Side-chain swaps in a minibinder against phosphoenolpyruvate--glycerone phosphotransferase

A surface that mixes charged and oily side chains poses a chemical problem: a binder gains by hiding the oily groups from water, but pays for any charge it buries without a partner. The surface here is a largely helical site on phosphoenolpyruvate--glycerone phosphotransferase, and the binder is a helical protein of 63 residues. All structures and binding effects described below are computed predictions, and none comes from an experiment.

The target, possibly one domain of the full protein: MDINTTKQHLLELENTFKEQEDTLTELDRAIGDGDHGVNMLRGFENLKDKVDDSSMKNLFKSTGMTLMSNIGGASGPLYGFSFVKMAEVVSDDIDHDNLVTLLETFTEAIAKRGKVELNEKTMYDVVARTFEAVKADEKVNLERLQSFADETIDMVATKGRASYYKEASKGYMDPGAQSMVYVLNALIGDER

The starting binder: MTKDQKEVVAIAIAIVKGEDPTDEQIDEMTEDQLRVFGKIVLFHKANGNDLKPLESYLEELFS

Modelled complex:
């Protein structure tokens, strides 16, 4: 996937988060503070004016800077940091091997900053499973990504604001896991 | 400015002057430091990499 295609996929996330703003806010209202959709949209709606497409590294760095400064809540630093780390290893043409490296880097960045593990009902549950599937040369389309996020419904939150609900968090999709579906779909780009 | 604010401002100034951040510098930033870091880098770029507006911006950001 070349620089221009990657840029277009990232910029398209503004429209995705516009369309999904109410859905993500409703998920966040159930087990959070009701602002996840607004926060994610704020990050991505600022992206078109801030991206630097002179190289794939600069595209990822400028995306990271935009997200860390414009996404509110914990998601801003998590995504911003992750894109900056991925910029260190991204190629100007993302092939399968580079995608595996990017997803590994993304997974490690989220684990490091979020201090999370699998099955804690977070965005990590989606990125970590996506990394393992792509590393195993499995196809990961939007349906598969959504299935990873759907698996958070029956989990009990142990991190973030959702953890205040404890067992009461069961039965609700994690809004951060749902957002990660959209971000990963843009990065993978296959089957779009 | 707090100690954490002074640290991230020094890193951001070095980076906007052409230095690359070390992995340790980025990895050790707090959430608040990352937000400030992003604001400084984006502001400087939006102003054509001119250091003069950056100095005034830093004063406003922490006043």
């Amino acid at each position: 996937m070349d620089i221009n295609t990657t840029k277009q996929h990232l910029l398209e996330l503004e429209n995705t988060f516009k369309e999904q703003e109410d859905t993500l806010t409703e998920l966040d209202r159930a087990i959070g503070d009701g602002d996840h959709g607004v926060n994610m949209l704020r990050g991505f709606e600022n992206l078109k004016d801030k991206v630097d497409d002179s190289s794939m590294k600069n595209l990822f760095k400028s995306t990271g800077m935009t997200l860390m400064s414009n996404i509110g809540g914990a998601s801003g630093p998590l995504y911003g940091f992750s894109f900056v780390k991925m910029a260190e290893v991204v190629s100007d043409d993302i092939d399968h091997d580079n995608l595996v490296t990017l997803l590994e880097t993304f997974t490690e960045a989220i684990a490091k900053r979020g201090k999370v593990e699998l099955n804690e009902k977070t965005m990590y549950d989606v990125v970590a499973r996506t990394f393992e599937a792509v590393k195993a040369d499995e196809k990961v389309n939007l349906e598969r990504l959504q299935s990873f996020a759907d698996e958070t419904i029956d989990m009990v939150a142990t991190k973030g604001r959702a953890s205040y609900y404890k067992e009461a968090s069961k039965g609700y999709m994690d809004p951060g896991a749902q957002s990660m579906v959209y971000v990963l779909n843009a990065l993978i780009g296959d089957e779009r | 400015m707090t100690k954490d604010q002074k640290e991230v401002v020094a890193i951001a100034i070095a980076i906007v002057k052409g230095e690359d951040p070390t992995d340790e510098q980025i990895d050790e930033m707090t959430e608040d430091q990352l937000r400030v870091f992003g604001k400084i880098v984006l502001f400087h770029k939006a102003n054509g990499n001119d250091l003069k507006p950056l100095e005034s911006y830093l004063e406003e950001l922490f006043s």

Each mutant is made from and compared with the parent, the best design up to that point. Residues belong to the binder unless identified as the target's.

1. Q: The starting binder cannot be placed reliably on the target, so Thr30, in a loop, and Val41, in helix 3, have no known partners. What follows from swapping Thr30 to Tyr and Val41 to Phe? A: Predicted affinity is lower, and the parent stays. The mutant's placement is also uncertain, so contacts cannot explain the drop or assign it to either swap.

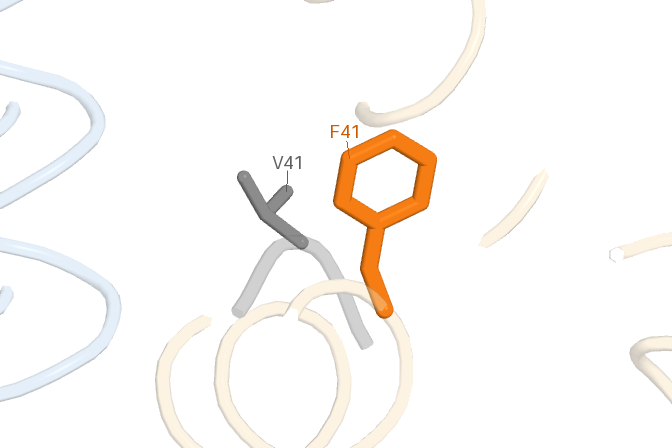
Val41 to Phe, with the old binder laid onto the new pose, shows the old side chain in gray and the new in orange, while target residues, blue in other close-ups, are too distant to draw. Only one of the repeated predictions is pictured each time, with dashes for its possible hydrogen bonds; some don't hold up in repeat predictions, and the text doesn't count them.

2. Q: Glu31, in helix 3, likewise has no assignable contacts. What does Glu31 to Asp do? A: Predicted affinity is much higher, and this mutant becomes the parent. The binder now takes a defined position, with Asp31 resting against target Pro77 and forming a salt bridge with target Arg113. Both acids carry the same charge, so the likely difference is reach: one methylene fewer may put the carboxylate where the arginine can meet it.

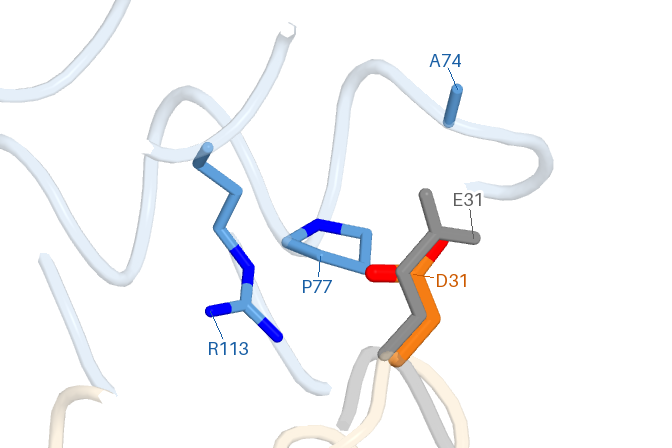
Glu31 to Asp, beside target Ala74, Pro77 and Arg113.

3. Q: Ile15, in helix 1, makes no consistent contact with the target. How does Ile15 to Met fare? A: The swap gives higher predicted affinity and is carried forward. Met15 lies against target Met65, and Leu42 gains contact with target Thr66. The longer, flexible methionine probably reaches a hydrophobic surface that isoleucine cannot.

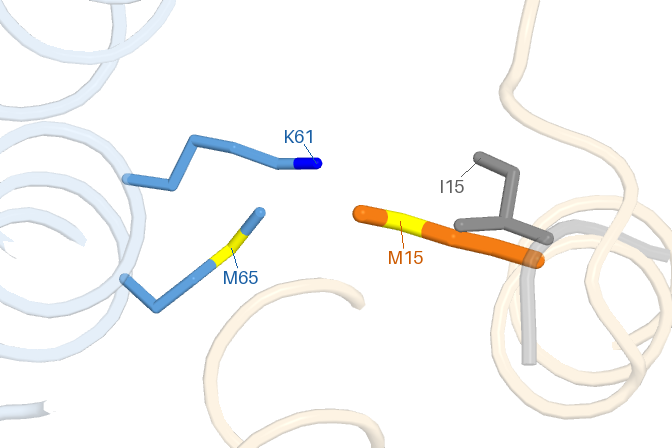
Ile15 to Met, with target Lys61 and Met65.

4. Q: Lys45, in helix 3, lies against target Asp52 and forms a salt bridge with it. What is the effect of Lys45 to Glu? A: Predicted affinity is lower, so lysine stays. Glu45 finds no lasting partner. Reversing the charge removes the ion pair and probably adds repulsion from the target's aspartate.

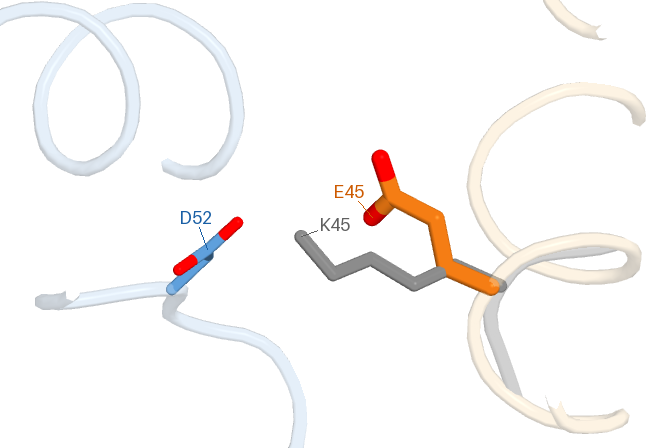
Lys45 to Glu, shown with target Asp52.

5. Q: Asp23, in helix 2, forms a salt bridge with target Lys85. What happens with Asp23 to Tyr? A: This mutant has much lower predicted affinity. Tyr23 leans on target Lys85 and Glu88. Elsewhere, Met15 reaches target Lys61 and Asp20 pairs with target Lys57, while Arg35 and Leu42 lose target Pro77 and Thr66, respectively. The ring seems a poor substitute for the charge pair, and its bulk may shift the binder.

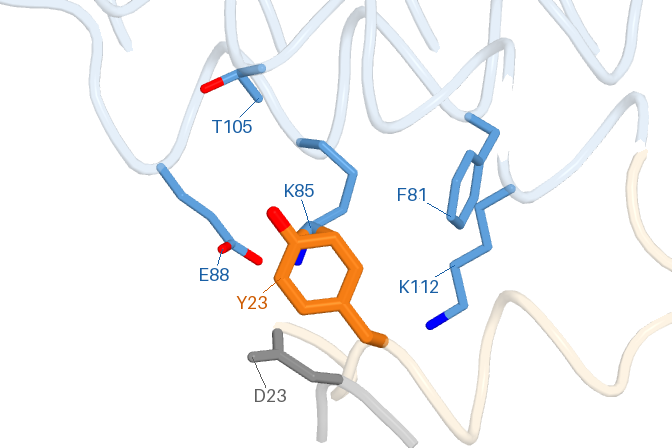
Asp23 to Tyr, with target Phe81, Lys85, Glu88 and Lys112.

6. Q: Leu42, in helix 3, nestles against target Lys50, Met65 and Thr66. How does Leu42 to Met compare? A: It comes out lower in predicted affinity. Met42 keeps target Lys50 and Met65 but misses the threonine. Both side chains are hydrophobic, so leucine's branched shape probably fits this spot better.

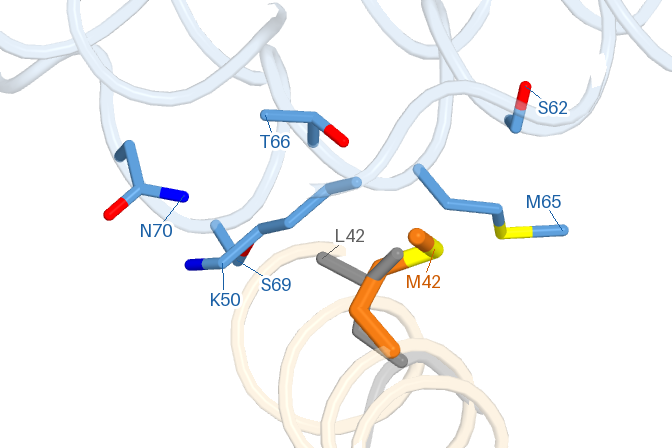
Leu42 to Met, among target Lys50, Met65, Thr66 and Ser69.

7. Q: Lys39, in helix 3, only grazes target Ser69. What comes of Lys39 to Gln? A: Predicted affinity is lower than the parent's. The backbone of Gln39 hydrogen-bonds to target Ser69, while Leu42 loses target Thr66. A small shift of the helix or the missing positive charge may be responsible, but the contacts do not settle it.

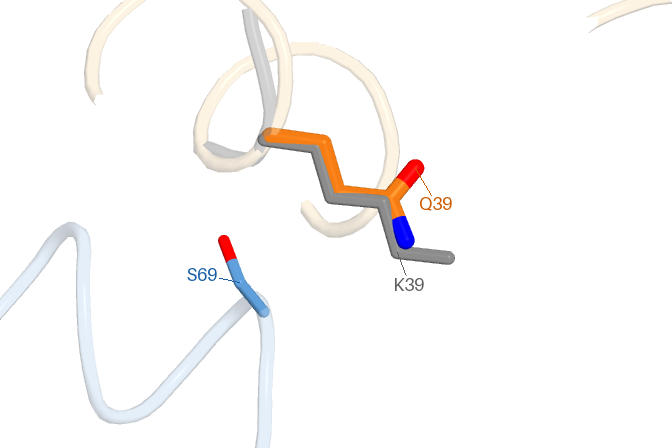
Lys39 to Gln, next to target Ser69.

8. Q: The parent still has Lys39, lightly brushing target Ser69. What about Lys39 to Thr? A: Here predicted affinity is much lower. As with glutamine, the backbone bonds to target Ser69 and Leu42 loses target Thr66, so contacts do not explain the larger penalty. Threonine branches close to the backbone and generally suits helices poorly, which may add to the cost.

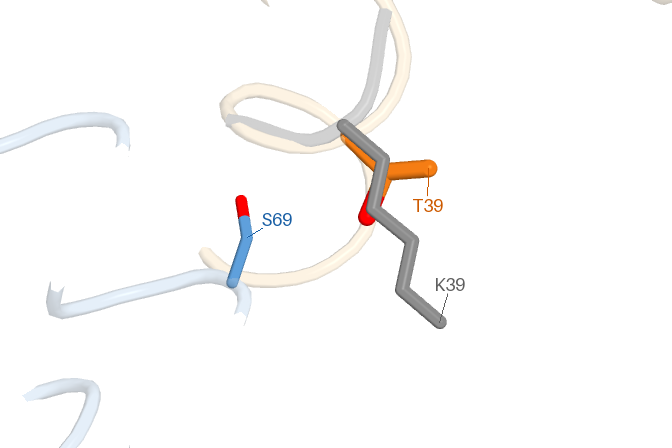
Lys39 to Thr, next to target Ser69.

9. Q: Tyr57, in helix 4, has no persistent target contact. Does Tyr57 to Leu change anything? A: Yes, predicted affinity is far lower. Leu57 does not engage the target either, and the contacts gained elsewhere, Met15 with target Lys61 and Asp20 with target Lys57, do not account for a loss. Tyrosine may help support the binder's own fold.

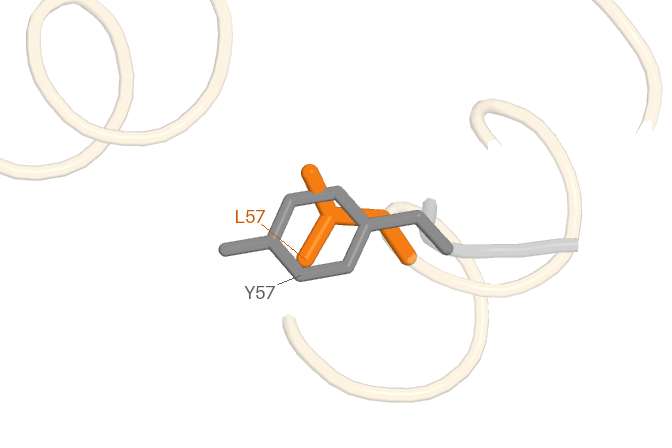
Tyr57 to Leu, with no target residue near enough to draw.

10. Q: Asp23 pairs with target Lys85, while Asp31 pairs with target Arg113 and touches target Pro77. What results from Asp23 to Asn together with Asp31 to Pro? A: The double mutant is much lower in predicted affinity. Asn23 merely skims target Lys85 and Glu88, and Pro31 retains only target Pro77. The backbones of Ile26 and Asp27 gain hydrogen bonds to target Arg113. Losing both salt bridges probably outweighs that gain, though neither swap's share can be separated.

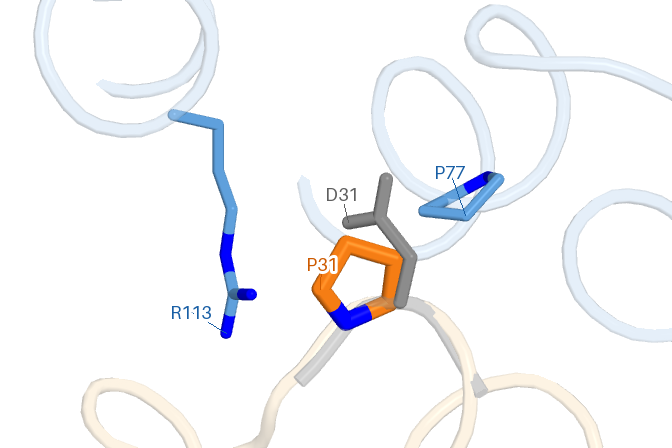
Asp31 to Pro, with target Pro77 and Arg113.

11. Q: Gly38, in helix 3, makes faint contact with target Met65, Met68 and Ser69. What does Gly38 to Ile bring? A: Predicted affinity is much lower, and the binder no longer has a dependable position on the target. Glycine probably lets helix 3 approach the target's helix closely, leaving little room for a side chain.

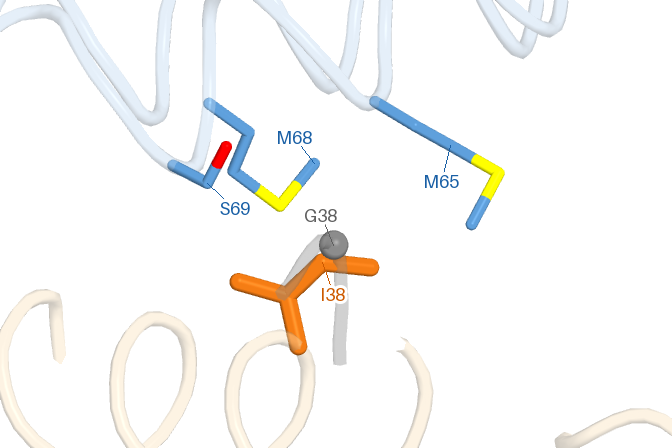
Gly38 to Ile, facing target Met65, Met68 and Ser69.

12. Q: Asp27, in helix 2, touches target Phe81 and Lys112 and forms salt bridges with target Lys85 and Lys112. How does Asp27 to Gln perform? A: The result is far lower predicted affinity. Gln27 still touches target Lys112 and hydrogen-bonds to its backbone, but both salt bridges and the phenylalanine contact vanish. The backbones of Ile26 and Lys39 gain bonds to target Arg113 and Ser69, respectively. A neutral amide apparently cannot replace a carboxylate between two lysines.

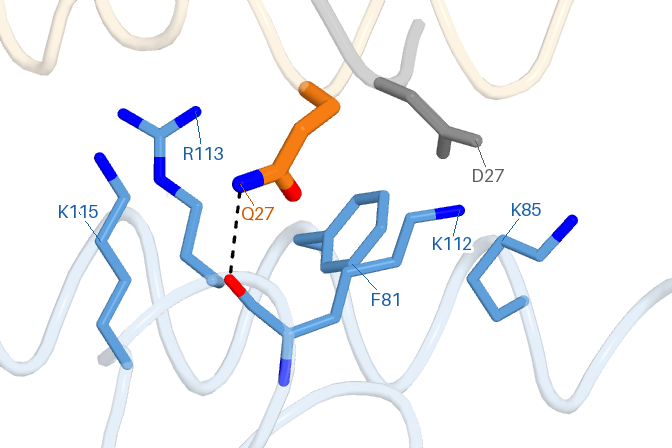
Asp27 to Gln, with target Phe81, Lys85, Lys112 and Arg113.

13. Q: Asp27 bridges target Lys85 and Lys112 beside target Phe81, and Asp31 engages target Pro77 and Arg113. What follows from Asp27 to Ala plus Asp31 to Thr? A: Predicted affinity is much lower. The mutant's placement is too uncertain for contacts to be read. The two acids plausibly anchor the binder on this basic patch, although the joint change does not show which matters more.

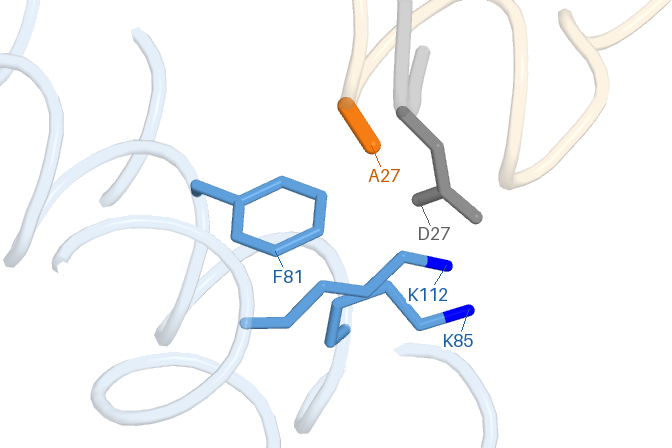
Asp27 to Ala, with target Phe81, Lys85 and Lys112.

14. Q: In helix 3, Leu34 sits against target Met68, Pro77 and Arg113, while Arg35 touches target Pro77 and hydrogen-bonds to the backbone of target Gly73. What do Leu34 to Ile and Arg35 to Lys do together? A: They leave predicted affinity far lower, with no reliable binding arrangement. Each swap preserves chemical class, so shape is the likely issue. Isoleucine branches earlier than leucine and lysine lacks arginine's broad hydrogen-bonding tip, and either could contribute.

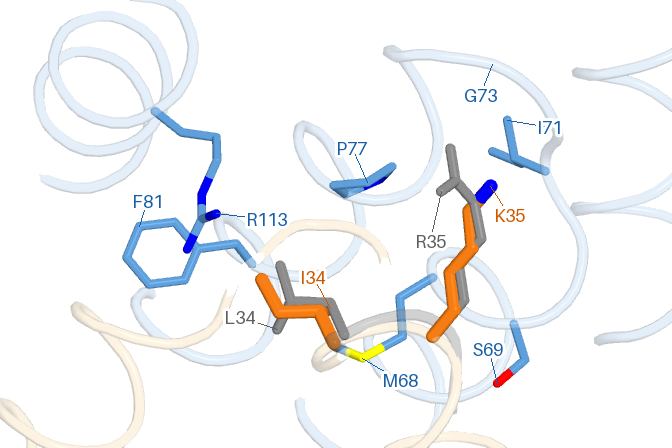
Leu34 to Ile and Arg35 to Lys, with target Met68, Gly73, Pro77 and Arg113.

15. Q: Leu42 contacts target Lys50, Met65 and Thr66. What is the outcome of Leu42 to Asn? A: Predicted affinity is much lower. Asn42 touches target Met65 and hydrogen-bonds to its backbone and to target Ser69, but loses target Lys50 and Thr66. The new bonds probably do not repay the cost of taking an amide out of water and giving up leucine's hydrophobic fit.

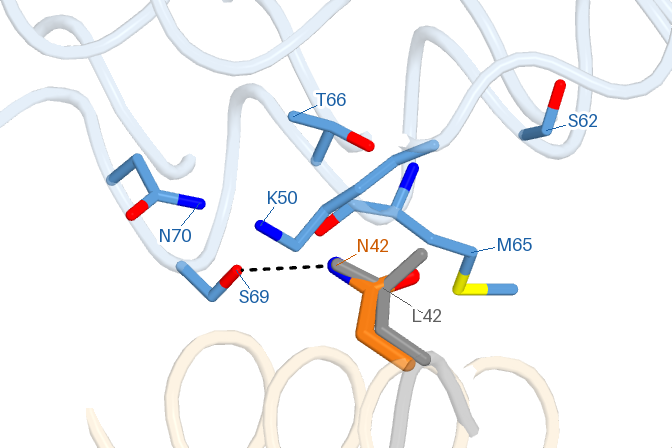
Leu42 to Asn, among target Lys50, Met65, Thr66 and Ser69.

16. Q: Gly38 lies just within reach of target Met65, Met68 and Ser69. How does Gly38 to Lys turn out? A: Its predicted affinity is far lower, and the model cannot position it with confidence. Flexible, charged lysine fares like branched, oily isoleucine, which suggests that bulk is the shared problem.

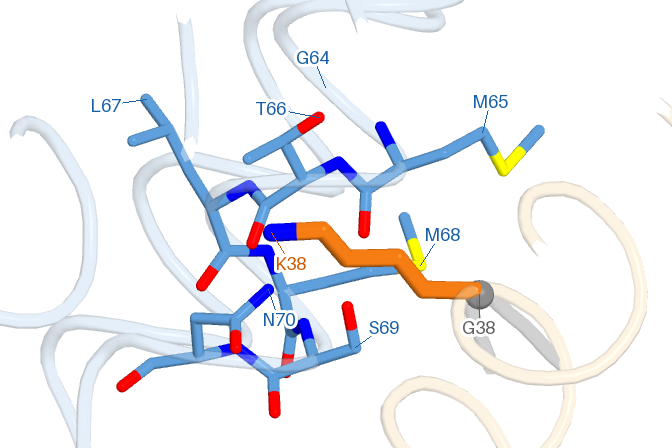
Gly38 to Lys, laid onto the parent's pose, with target Gly64 through Asn70.

17. Q: Asp20, in a loop, forms a salt bridge with target Lys61, and Gly38 skirts target Met65, Met68 and Ser69. What happens with Asp20 to Lys and Gly38 to Asn? A: Together they give much lower predicted affinity. Lys20 has no stable partner. Asn38 presses against target Met65 and Met68, hydrogen-bonding to the former's backbone and to target Ser69, and Arg35 gains bonds to the backbones of target Met68 and Ile71. However, Met15 and Phe37 lose target Met65, and Leu34 loses target Pro77. Asparagine may wedge the surfaces apart, but the charge reversal could also be responsible.

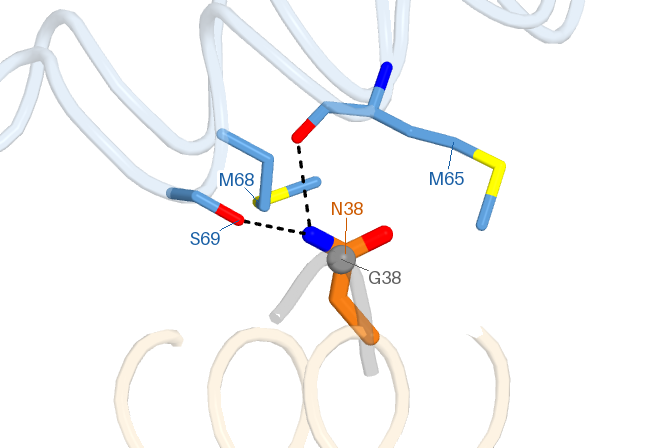
Gly38 to Asn, facing target Met65, Met68 and Ser69.

18. Q: Ile26, in helix 2, touches target Phe81, and Arg35 contacts target Pro77 and the backbone of target Gly73. What do Ile26 to Leu and Arg35 to Ile do together? A: Predicted affinity is higher, and both swaps are kept. Leu26 spans target Phe81, Val84 and Lys85, while Ile35 holds target Pro77 without arginine's hydrogen bond. Met15 and Asp20 settle against target Lys61, Asp20 gains a salt bridge to target Lys57, and Leu42 loses target Thr66. Broader hydrophobic packing may explain the gain, though neither swap is tested alone.

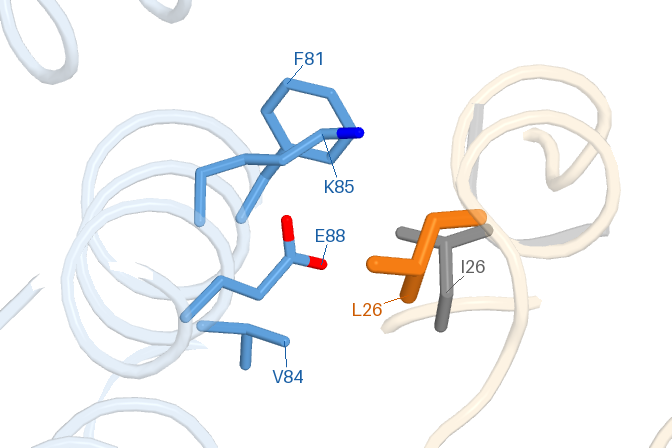
Ile26 to Leu, with target Phe81, Val84, Lys85 and Glu88.

This last mutant is the best overall, with a confidently modelled interface and much higher predicted affinity than the start. It carries Ile15 to Met, Ile26 to Leu, Glu31 to Asp and Arg35 to Ile.

Its sequence: MTKDQKEVVAIAIAMVKGEDPTDEQLDEMTDDQLIVFGKIVLFHKANGNDLKPLESYLEELFS

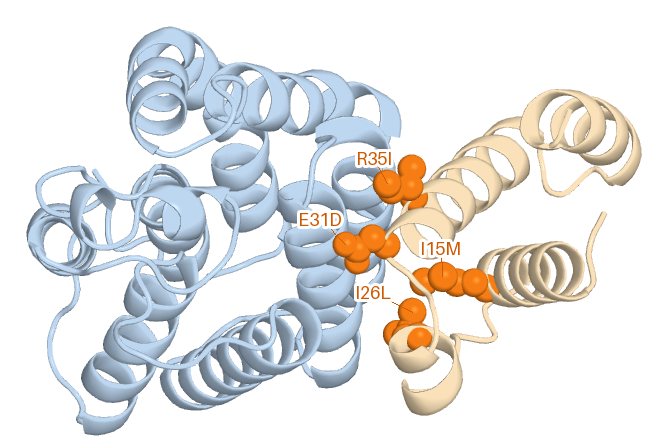
The whole final complex has the target in pale blue, the binder in pale orange and the side chains that differ from the start as orange spheres.

Against this target, the predictions favor well-placed charges around a closely fitted hydrophobic center. Short acids suit the basic patch: Asp31 meets target Arg113, Asp27 meets target Lys85 and Lys112, and Asp23 also meets target Lys85, despite the like charge of target Glu88 nearby. Asp20 pairs with target Lys57 and Lys61, while Lys45 supplies a positive partner for target Asp52.

In the center, the favored design surrounds target Met65 with Met15, Phe37, Val41 and Leu42, and covers the patch around target Pro77 and Phe81 with Leu26, Leu34 and Ile35. The predictions also favor leaving Gly38 without a side chain and retaining Lys39 and Tyr57, although these make little or no contact. They disfavor neutralizing or reversing the paired charges, adding bulk at binder position 38, and trading a salt bridge or a hydrophobic fit for extra hydrogen bonds.